# Which side chains suit this RelE/ParE-family toxin? A mutation-by-mutation walkthrough

The surface this binder covers is a mixed one. It combines the beginning of the target's chain, including its first strand, with faces of neighbouring helices. Greasy side chains sit there among many lysines and a few glutamates, and strand backbone is open to hydrogen bonding. A binder therefore has to satisfy oil, charge and backbone polarity at once.

The target is a type II toxin-antitoxin system toxin of the RelE/ParE family, from Flavobacterium sp.; in such systems, a partner antitoxin normally keeps the toxin in check. The binder is a 63-residue minibinder. Nothing here was measured at the bench: the structures and the effects on binding are all computed.

Target sequence: MRKVNFSETAVKNLEDIKFYLISKWAERIYENFKNKLKENINLIATNPEAFPKSDKNIFKCVLIKQITIFYRFNSTEIQILSLFDTRQNPLKINKIK

Starting design: DKELERFMKKVAESQDKKKAKEGMAMLDRMRDEAYDAGDEEMFKFLNDLQFDFLMDTLHLLHQ

The two are predicted to dock like this:
């Protein structure tokens, strides 16, 4: 199991997603999102090679249909680079690339 | 450890940006110590705890 860290971009993405889910849907929907995110982060931490590559040295884990986790890793740690939500802001994908 | 969990929850509830940054740094050091000690159970616990703390302090940490 590797150490998991979140980039500044990923933290900002999470805040935007939290705001979107609570404002458009409900706090319960945000709680379900947090639980599913935690499960997938733990899967990544256990076996980061199990998920598809998005680009050289960048991997992706689809959390739900509209939200994908982008990350990279080395022998000791995993860096969560961003979370992309096509429903909220497609322009954010340009920051990943 | 339940005591560490309660402490981190109190830090998050304080809504203090400086305390939140210090809390993340403390968890980072504790993960390194658990890794160096070979304590895999504590290492997994600290990863989960850091996630919970991060999600409670998003608005304090992203600037």
């Amino acid at each position: 199991m590797r150490k998991v860290n979140f980039s500044e971009t990923a933290v900002k993405n999470l805040e935007d997603i939290k705001f979107y889910l609570i404002s458009k849907w409900a706090e319960r929907i945000y709680e379900n999102f947090k639980n599913k995110l935690k499960e997938n982060i733990n899967l990544i931490a256990t076996n980061p090679e199990a998920f598809p590559k998005s680009d050289k040295n960048i991997f992706k884990c689809v959390l739900i249909k509209q939200i994908t986790i982008f990350y990279r890793f080395n022998s000791t740690e995993i860096q969560i680079l961003s979370l992309f939500d096509t429903r909220q802001n497609p322009l954010k994908i340009n920051k990943i690339k | 450890d339940k005591e560490l969990e309660r402490f981190m929850k109190k830090v998050a509830e304080s809504q203090d940006k400086k305390k939140a940054k210090e809390g993340m740094a403390m968890l980072d050091r504790m993960r390194d110590e658990a890794y160096d000690a070979g304590d895999e159970e504590m290492f997994k616990f600290l990863n989960d705890l850091q996630f919970d703390f991060l999600m409670d302090t998003l608005h304090l940490l992203h600037q």

In the starting model, the binder's third helix did most of the touching. Its Phe43 and Lys44 lay near the target's Met1, Phe51 and Leu54 met Phe6, and Met55 and Leu58 sat over the helices. Helix 2 added Asp28, Arg31 and Asp32 around the target's Lys3. Each design below was compared with the best design so far, which at first was the starting design.

## Methionine 55 to phenylalanine, leucine 61 to lysine

Both mutations were on helix 3. Met55 packed against the target's Leu14, Tyr30, Lys34 and Leu37, while Leu61 only grazed Val11.

For this double variant, binding to the target probably deteriorated, so the best design so far stayed as it was. Phe55 kept all of Met55's neighbours, and Lys61 came no closer than the edge of Val11 and Glu15. The visible losses were elsewhere: binder Asn47 lost its hydrogen bond to Val4's backbone, and Leu58 and His62 no longer packed on Val11. One possibility is that a charged lysine suits the area near Val11 poorly, but the pair can't be separated.

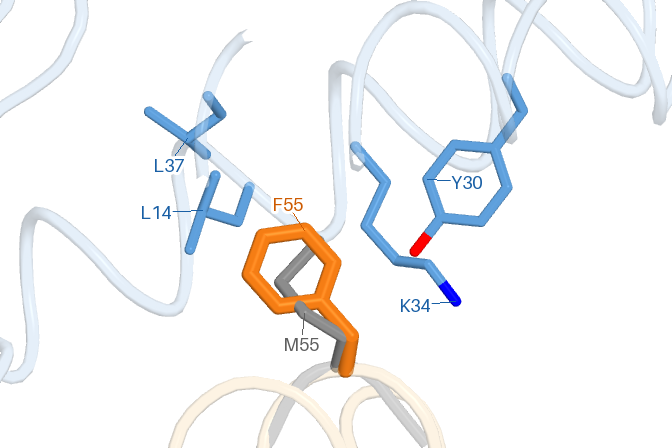
Close-up of methionine 55 to phenylalanine, with the old side chain in gray, the new one in orange and the target's Leu14, Tyr30, Lys34 and Leu37 in blue. The close-ups each come from a single predicted structure, whose polar contacts are dashed; the discussion ignores those that don't recur across predictions.

## Leucine 61 to isoleucine

This mutation, tried alone, exchanged one greasy side chain for another of the same size. Leu61 had only a marginal touch on the target's Val11.

Leucine 61 to isoleucine likely made the binder neither tighter nor looser than the best design so far, and it was not carried forward. Ile61 had no lasting contact with the target. With so little contact to lose, a neutral result is unsurprising.

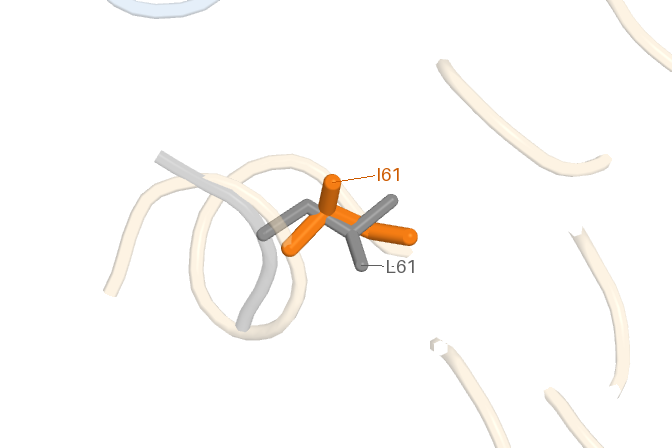
Close-up of leucine 61 to isoleucine, where no target residue is close enough to be drawn.

## Arginine 31 to glutamate

Arg31, on helix 2, packed along the target's Lys3 despite their matching charges. It also hydrogen-bonded to Val4's backbone and to Asn5. Glutamate reverses the charge, which on paper should please Lys3.

The modeled complex suggested that this mutation loosened binding compared with the best design so far, which was kept. Glu31 made only slight contact with Lys3, and the bonds to Val4 and Asn5 were gone. Binder Asn47 also gave up its bonds to the backbone of Arg2 and Val4, gaining packing on Met1 and a bond to Asn42. The likely reason is that opposite charge near Lys3 did not make up for the lost hydrogen bonds.

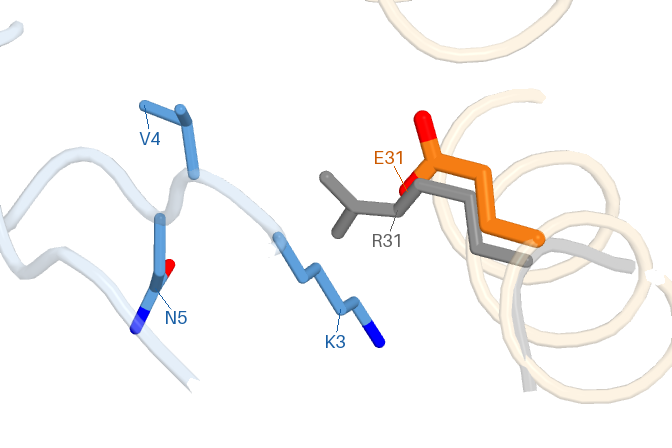
Close-up of arginine 31 to glutamate, with the target's Lys3, Val4 and Asn5.

## Asparagine 47 to glutamine

Asn47, on helix 3, used its side chain to hydrogen-bond to the backbone of the target's Arg2 and Val4. Glutamine carries the same amide group on a longer side chain.

For the asparagine 47 to glutamine variant, binding to the target probably improved by a large margin. It became the best design so far, and Gln47 was carried forward. Gln47 kept both backbone bonds and also packed on Lys3 and Val4. Binder Tyr35 now packed on Lys3 too, though Asp28 lost its salt bridge there. The extra length probably helped by adding packing without giving up the amide's bonds.

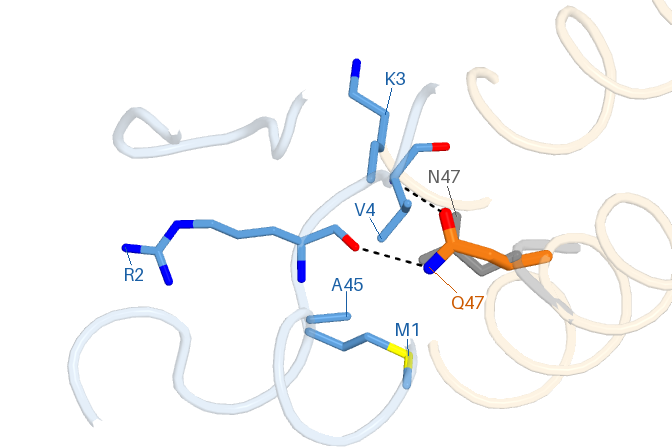
Close-up of asparagine 47 to glutamine, with the target's Met1, Arg2, Lys3, Val4 and Ala45.

## Arginine 31 to tyrosine, tyrosine 35 to phenylalanine

Both positions are on helix 2. Arg31 packed on the target's Lys3 and hydrogen-bonded to Val4's backbone and to Asn5, while Tyr35 packed on Lys3.

Together, these mutations likely made a much looser binder than the best design so far, which stayed in place. Tyr31 still packed on Lys3 but made neither hydrogen bond, and Phe35 moved its packing to Met1. Phe43 and Gln47 both lost their packing on Lys3. The missing Arg31 bonds are a plausible cause, in keeping with the glutamate result, but the share owed to Phe35 is unknown.

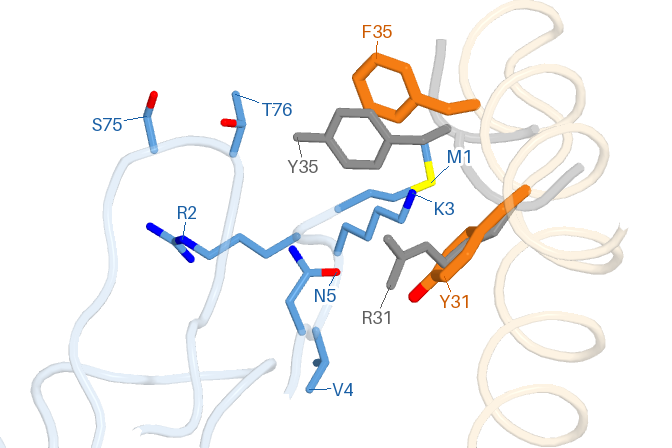
Close-up of arginine 31 to tyrosine and tyrosine 35 to phenylalanine, with the target's Met1, Arg2, Lys3, Val4, Asn5, Ser75 and Thr76.

## Phenylalanine 43 to aspartate

Phe43, at the helix 3 end nearest the start of the target's chain, packed on Met1, Arg2 and Lys3. Aspartate is smaller and negatively charged, facing two basic residues.

The modeled complex suggested that this mutation greatly loosened binding to the target, and the best design so far was unchanged. Asp43 made only faint contact with Met1 and formed no salt bridge with Arg2 or Lys3. Gln47 lost its bond to Arg2's backbone and its packing on Lys3. Most likely, aspartate was too small and polar to replace the broad greasy contact of phenylalanine.

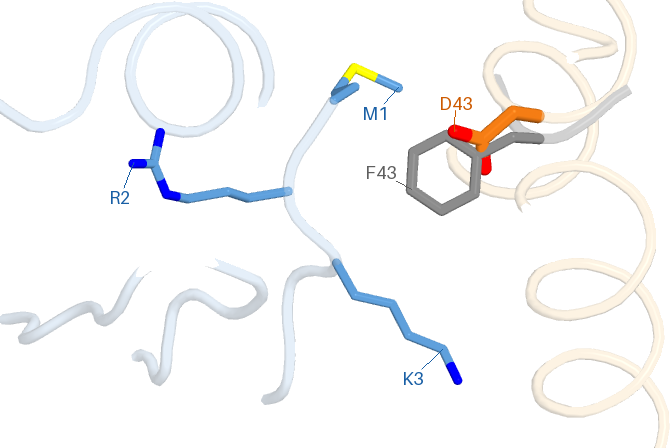
Close-up of phenylalanine 43 to aspartate, with the target's Met1, Arg2 and Lys3.

## Phenylalanine 51 to leucine, leucine 54 to glutamate

Phe51 packed on the target's Phe6, Lys34, Leu37 and Lys38, in the middle of the helix 3 contact. Leu54, one turn along, packed on Phe6.

For this pair, binding to the target probably deteriorated sharply, and neither mutation was kept. Leu51 held on to Phe6 and Lys38 and reached Ile41, but lost Lys34 and Leu37. Glu54 still lay against Phe6, an awkward place for a charge. Either the smaller side chain or the buried charge could be to blame; this design doesn't tell them apart.

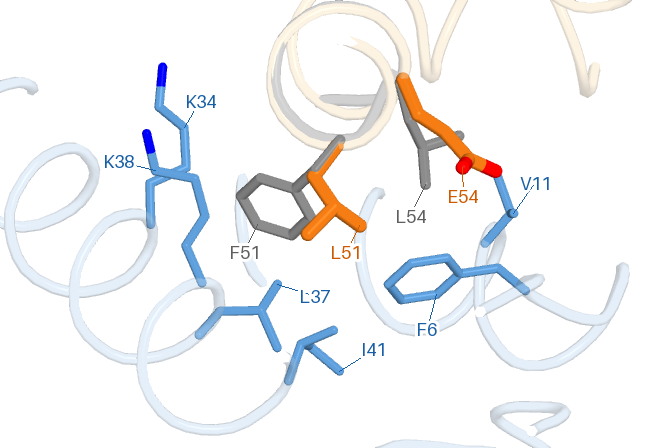
Close-up of phenylalanine 51 to leucine and leucine 54 to glutamate, with the target's Phe6, Val11, Lys34, Leu37, Lys38 and Ile41.

## Glutamine 47 to tyrosine, glutamine 63 to tyrosine

Gln47 bonded to the backbone of the target's Arg2 and Val4 and packed on Lys3 and Val4. Gln63, in the loop at the binder's end, was only just in reach of Glu15.

This double mutation likely made a far looser binder than the best design so far, so Gln47 and Gln63 both stayed. The model did not settle on a trustworthy placement of the binder, so the new contacts can't be read. Tyrosine's bulk at position 47 may be the problem, but that is a guess.

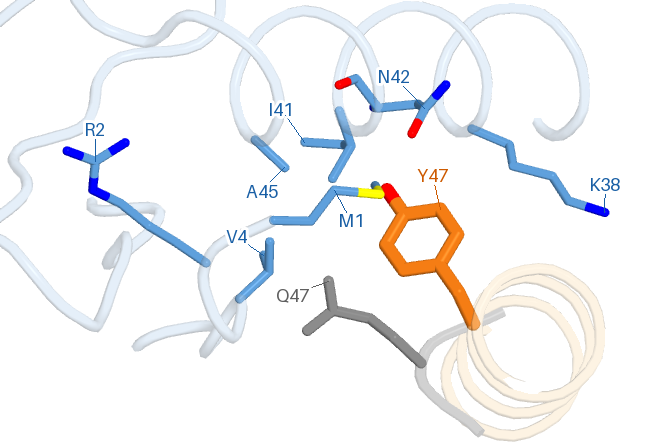
Close-up of glutamine 47 to tyrosine, with the target's Met1, Arg2, Val4, Lys38, Ile41, Asn42 and Ala45.

## Lysine 44 to arginine

Lys44, on helix 3, packed on the target's Met1. Arginine keeps the positive charge and a long side chain.

The modeled complex suggested that this mutation did not change binding to the target, so Lys44 remained. Arg44 packed on Met1 just as lysine had. Two long, positively charged side chains seem interchangeable here.

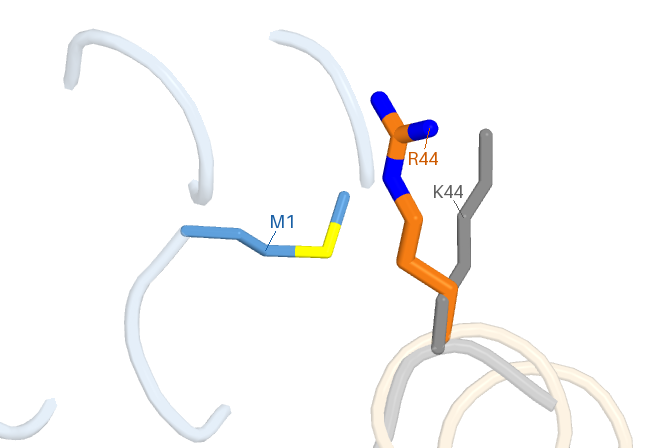
Close-up of lysine 44 to arginine, with the target's Met1.

## Methionine 8 to phenylalanine, histidine 62 to asparagine

Met8 is on helix 1 and had no lasting contact with the target. His62, near the end of helix 3, packed on Val11 and Lys12.

For this double variant, binding to the target probably improved. It became the best design so far, with Phe8 and Asn62 both carried forward. Asn62 packed on Val11, Lys12 and Glu15, and hydrogen-bonded to Val11's backbone and to Glu15. Phe8 still touched nothing on the target. The new polar contacts of Asn62 are the obvious candidate, but an indirect effect of Phe8 can't be excluded.

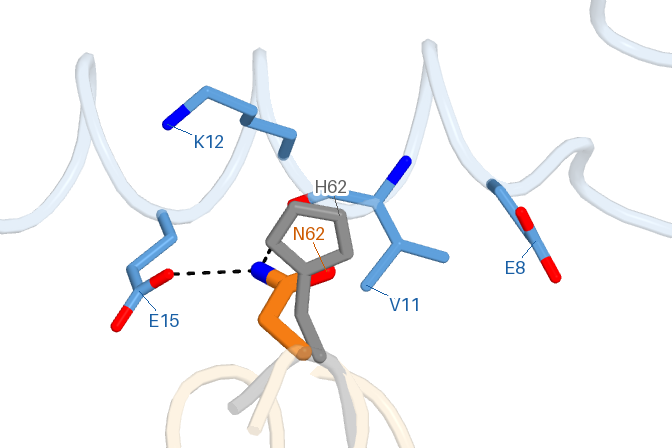
Close-up of histidine 62 to asparagine, with the target's Glu8, Val11, Lys12 and Glu15.

## Leucine 58 to aspartate, histidine 59 to tyrosine

Leu58 packed on the target's Val11, Leu14, Glu15 and Lys18. Its neighbour His59 was only at the margin of Glu15.

These mutations together likely made a looser binder than the best design so far, which was retained. Asp58 gained a salt bridge with Lys18 but lost Val11 and Leu14, and Tyr59 packed on Glu15. Asn62 lost its bond to Val11's backbone. The salt bridge probably did not repay the lost greasy packing, and aspartate also sat beside the like-charged Glu15. Tyrosine's own effect stays unclear.

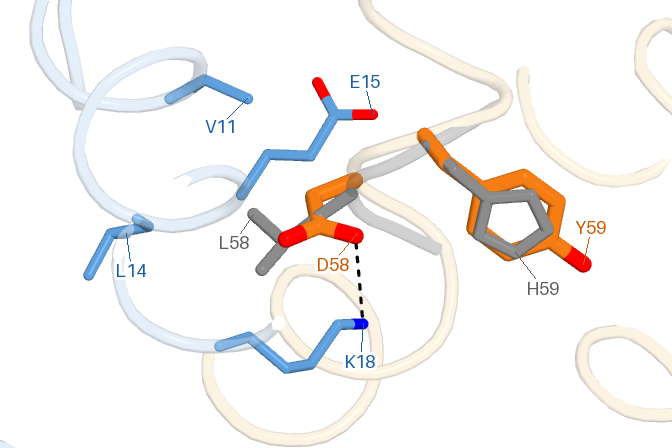
Close-up of leucine 58 to aspartate and histidine 59 to tyrosine, with the target's Val11, Leu14, Glu15 and Lys18.

## Histidine 59 to lysine

Here position 59 changed alone. His59 made only a fringe contact with the target's Glu15, and lysine brings a firm positive charge.

The modeled complex suggested that this mutation tightened binding to the target. It became the best design so far, and Lys59 was carried forward. The direct contact with Glu15 remained just as slight, and at the far end Tyr35 lost its packing on Lys3. General attraction between lysine and the negative Glu15 might contribute, but the contacts alone don't explain the gain.

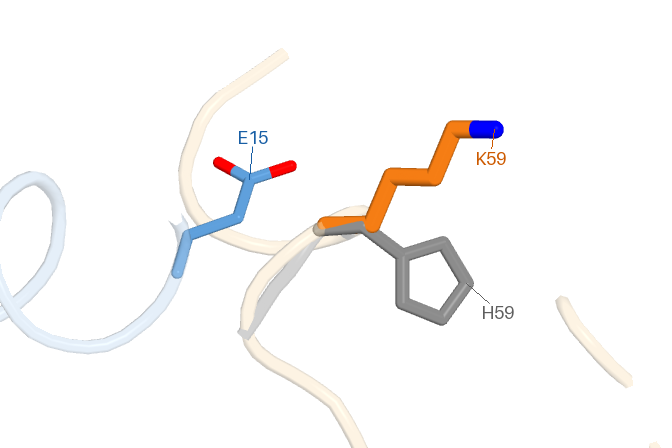
Close-up of histidine 59 to lysine, with the target's Glu15.

## Glutamine 47 to glutamate, aspartate 52 to phenylalanine

Gln47 had its backbone bonds to the target's Arg2 and Val4 and its packing on Lys3 and Val4. Asp52, also on helix 3, formed a salt bridge with Lys38.

For this pair, binding to the target probably deteriorated by a wide margin, and both original residues were kept. Glu47 only brushed its surroundings and lost both backbone bonds. Phe52 packed on Lys38 without the salt bridge, although binder Asp48 now formed one there. Losing the neutral amide and the charge pair are both likely contributors, in unknown proportion.

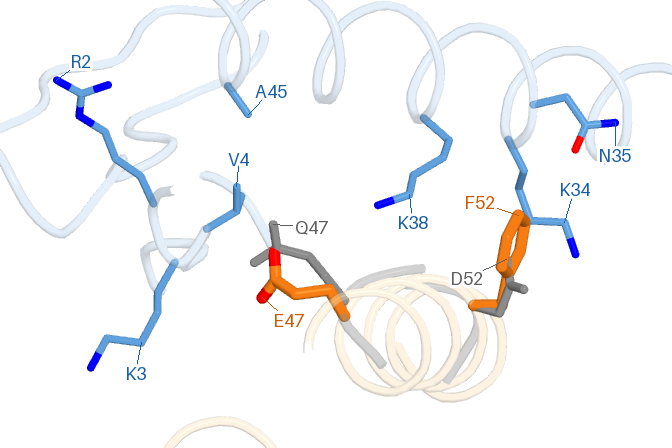
Close-up of glutamine 47 to glutamate and aspartate 52 to phenylalanine, with the target's Arg2, Lys3, Val4, Lys34, Asn35, Lys38 and Ala45.

## Leucine 54 to phenylalanine

Leu54 packed on the target's Phe6 and Val11. Phenylalanine stays greasy but is bulkier.

Leucine 54 to phenylalanine likely made the binder looser than the best design so far, so Leu54 stayed. Phe54 kept both neighbours and added Leu14. Meanwhile Asn62 lost its bond to Val11's backbone and its packing on Lys12. The larger ring may have disturbed its surroundings, cancelling what it gained.

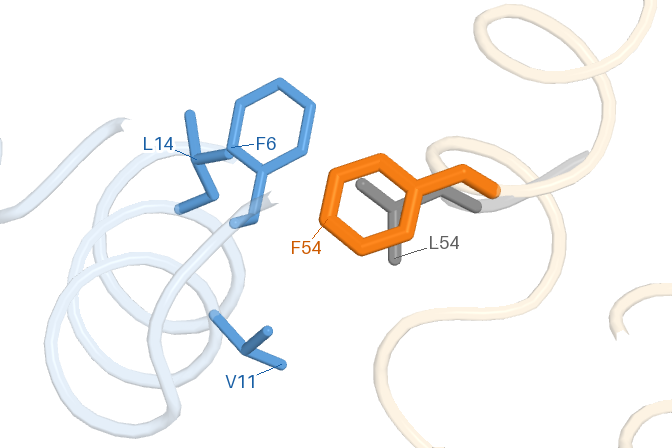
Close-up of leucine 54 to phenylalanine, with the target's Phe6, Val11 and Leu14.

## Methionine 55 to tryptophan

Met55 packed on the target's Leu14, Tyr30 and Lys34, and its own backbone hydrogen-bonded to Lys18. Tryptophan is much larger and aromatic.

The modeled complex suggested that this mutation did not change binding to the target, and Met55 was kept. Trp55 retained the backbone bond, packed on Lys18, Tyr30, Phe33 and Lys34, and bonded to Tyr30, but lost Leu14. The new aromatic contacts may simply have offset that loss.

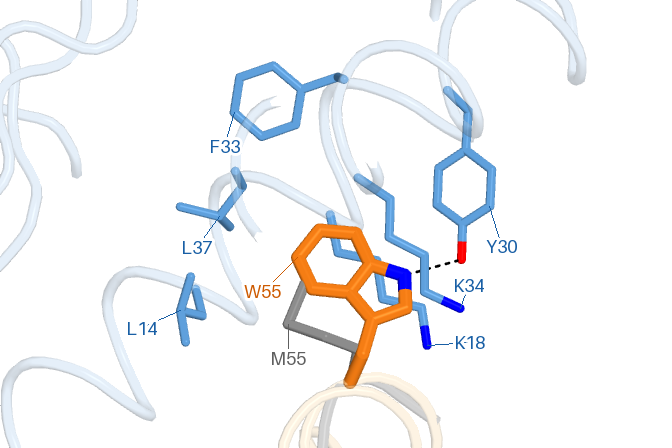
Close-up of methionine 55 to tryptophan, with the target's Leu14, Lys18, Tyr30, Phe33, Lys34 and Leu37.

## Glutamine 50 to isoleucine

Gln50 is on helix 3 but had no lasting contact with the target. Isoleucine replaces a polar side chain with a greasy one.

For the glutamine 50 to isoleucine variant, binding to the target probably deteriorated, and Gln50 stayed. Ile50 touched nothing on the target either. The change seen was at Asn62, which lost its bond to Val11's backbone; why is not clear from the contacts.

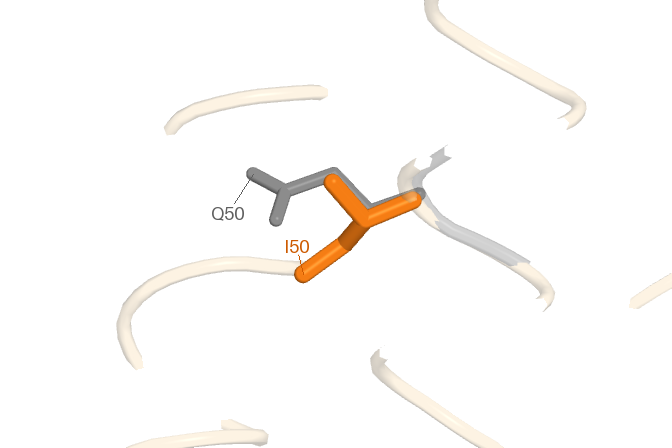
Close-up of glutamine 50 to isoleucine, where no target residue is close enough to be drawn.

## Asparagine 62 to phenylalanine

Asn62 hydrogen-bonded to Val11's backbone and to Glu15 on the target, and packed on Val11 and Lys12.

Asparagine 62 to phenylalanine likely made a looser binder than the best design so far, which kept its asparagine. Phe62 still packed on Val11 and Lys12, but both hydrogen bonds were gone, and Leu54 lost its packing on Val11. Phenylalanine's side chain has no polar group to replace those bonds, which probably explains the result.

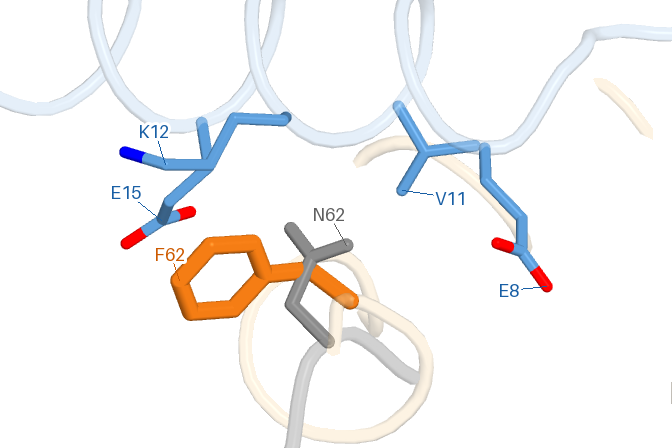
Close-up of asparagine 62 to phenylalanine, with the target's Glu8, Val11, Lys12 and Glu15.

## Aspartate 28 to glutamine

Asp28, on helix 2, was by now only skirting the target's Asn5. Glutamine removes its negative charge.

The modeled complex suggested that this mutation left binding to the target unchanged, so Asp28 stayed. Gln28 had the same marginal contact with Asn5. Asp32 lost its salt bridge with Lys3, while Tyr35 packed on that lysine again. These shifts may have balanced out.

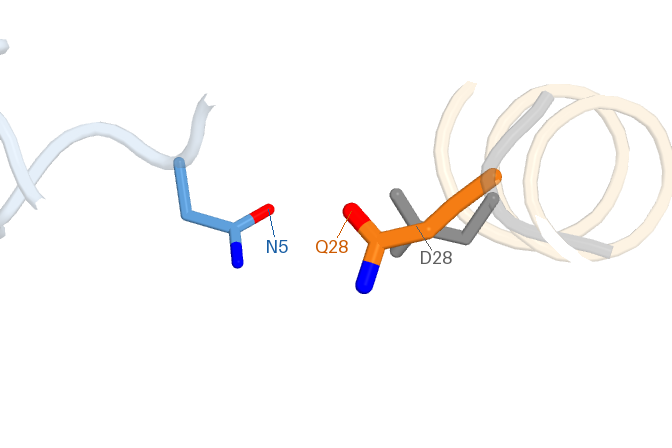
Close-up of aspartate 28 to glutamine, with the target's Asn5.

## The overall best design

The overall best was the starting design with methionine 8 to phenylalanine, asparagine 47 to glutamine, histidine 59 to lysine and histidine 62 to asparagine. It is predicted to bind far better than the start, with a confidently modelled interface.

Final design: DKELERFFKKVAESQDKKKAKEGMAMLDRMRDEAYDAGDEEMFKFLQDLQFDFLMDTLKLLNQ

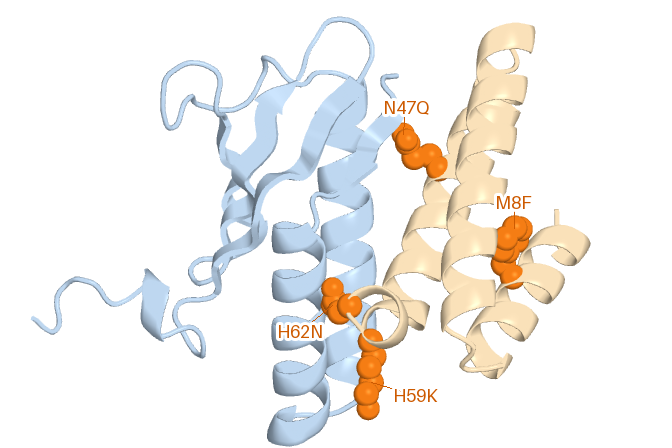
The whole final complex, with the target in pale blue, the binder in pale orange and the side chains that differ from the start as orange spheres.

## What this target wants from a binder

The predictions favor a greasy stripe along helix 3, edged with well-placed polar groups. Position 43 wants a large apolar side chain such as phenylalanine over Met1, Arg2 and Lys3. Position 54 favors leucine against Phe6 and Val11; phenylalanine was worse alone, and glutamate did badly in a pair. Keeping Phe51 and Leu58 looks sensible, though their replacements were only tested alongside other mutations. Position 55 is more tolerant: tryptophan matched methionine.

Position 47 is the most telling. Glutamine, a neutral amide with some reach, is favored for bonding to the backbone of Arg2 and Val4. Asparagine was much weaker, and tyrosine and glutamate fared badly in pairs. Near Val11 and Glu15, asparagine 62 is preferred over phenylalanine, and lysine 59 over histidine. On helix 2, arginine 31 earns its place through hydrogen bonds, even beside a lysine. Asp52 pairs with Lys38 and is worth keeping, with the caution that it was never tested alone.

What to avoid is trading greasy packing for a charge, even when an oppositely charged partner is close, or trading a hydrogen-bonding side chain for a purely greasy one. Lysine 44 to arginine, leucine 61 to isoleucine and aspartate 28 to glutamine look neutral. Lack of contact is no guarantee of freedom, though: glutamine 50 touched nothing, yet isoleucine there was predicted to hurt.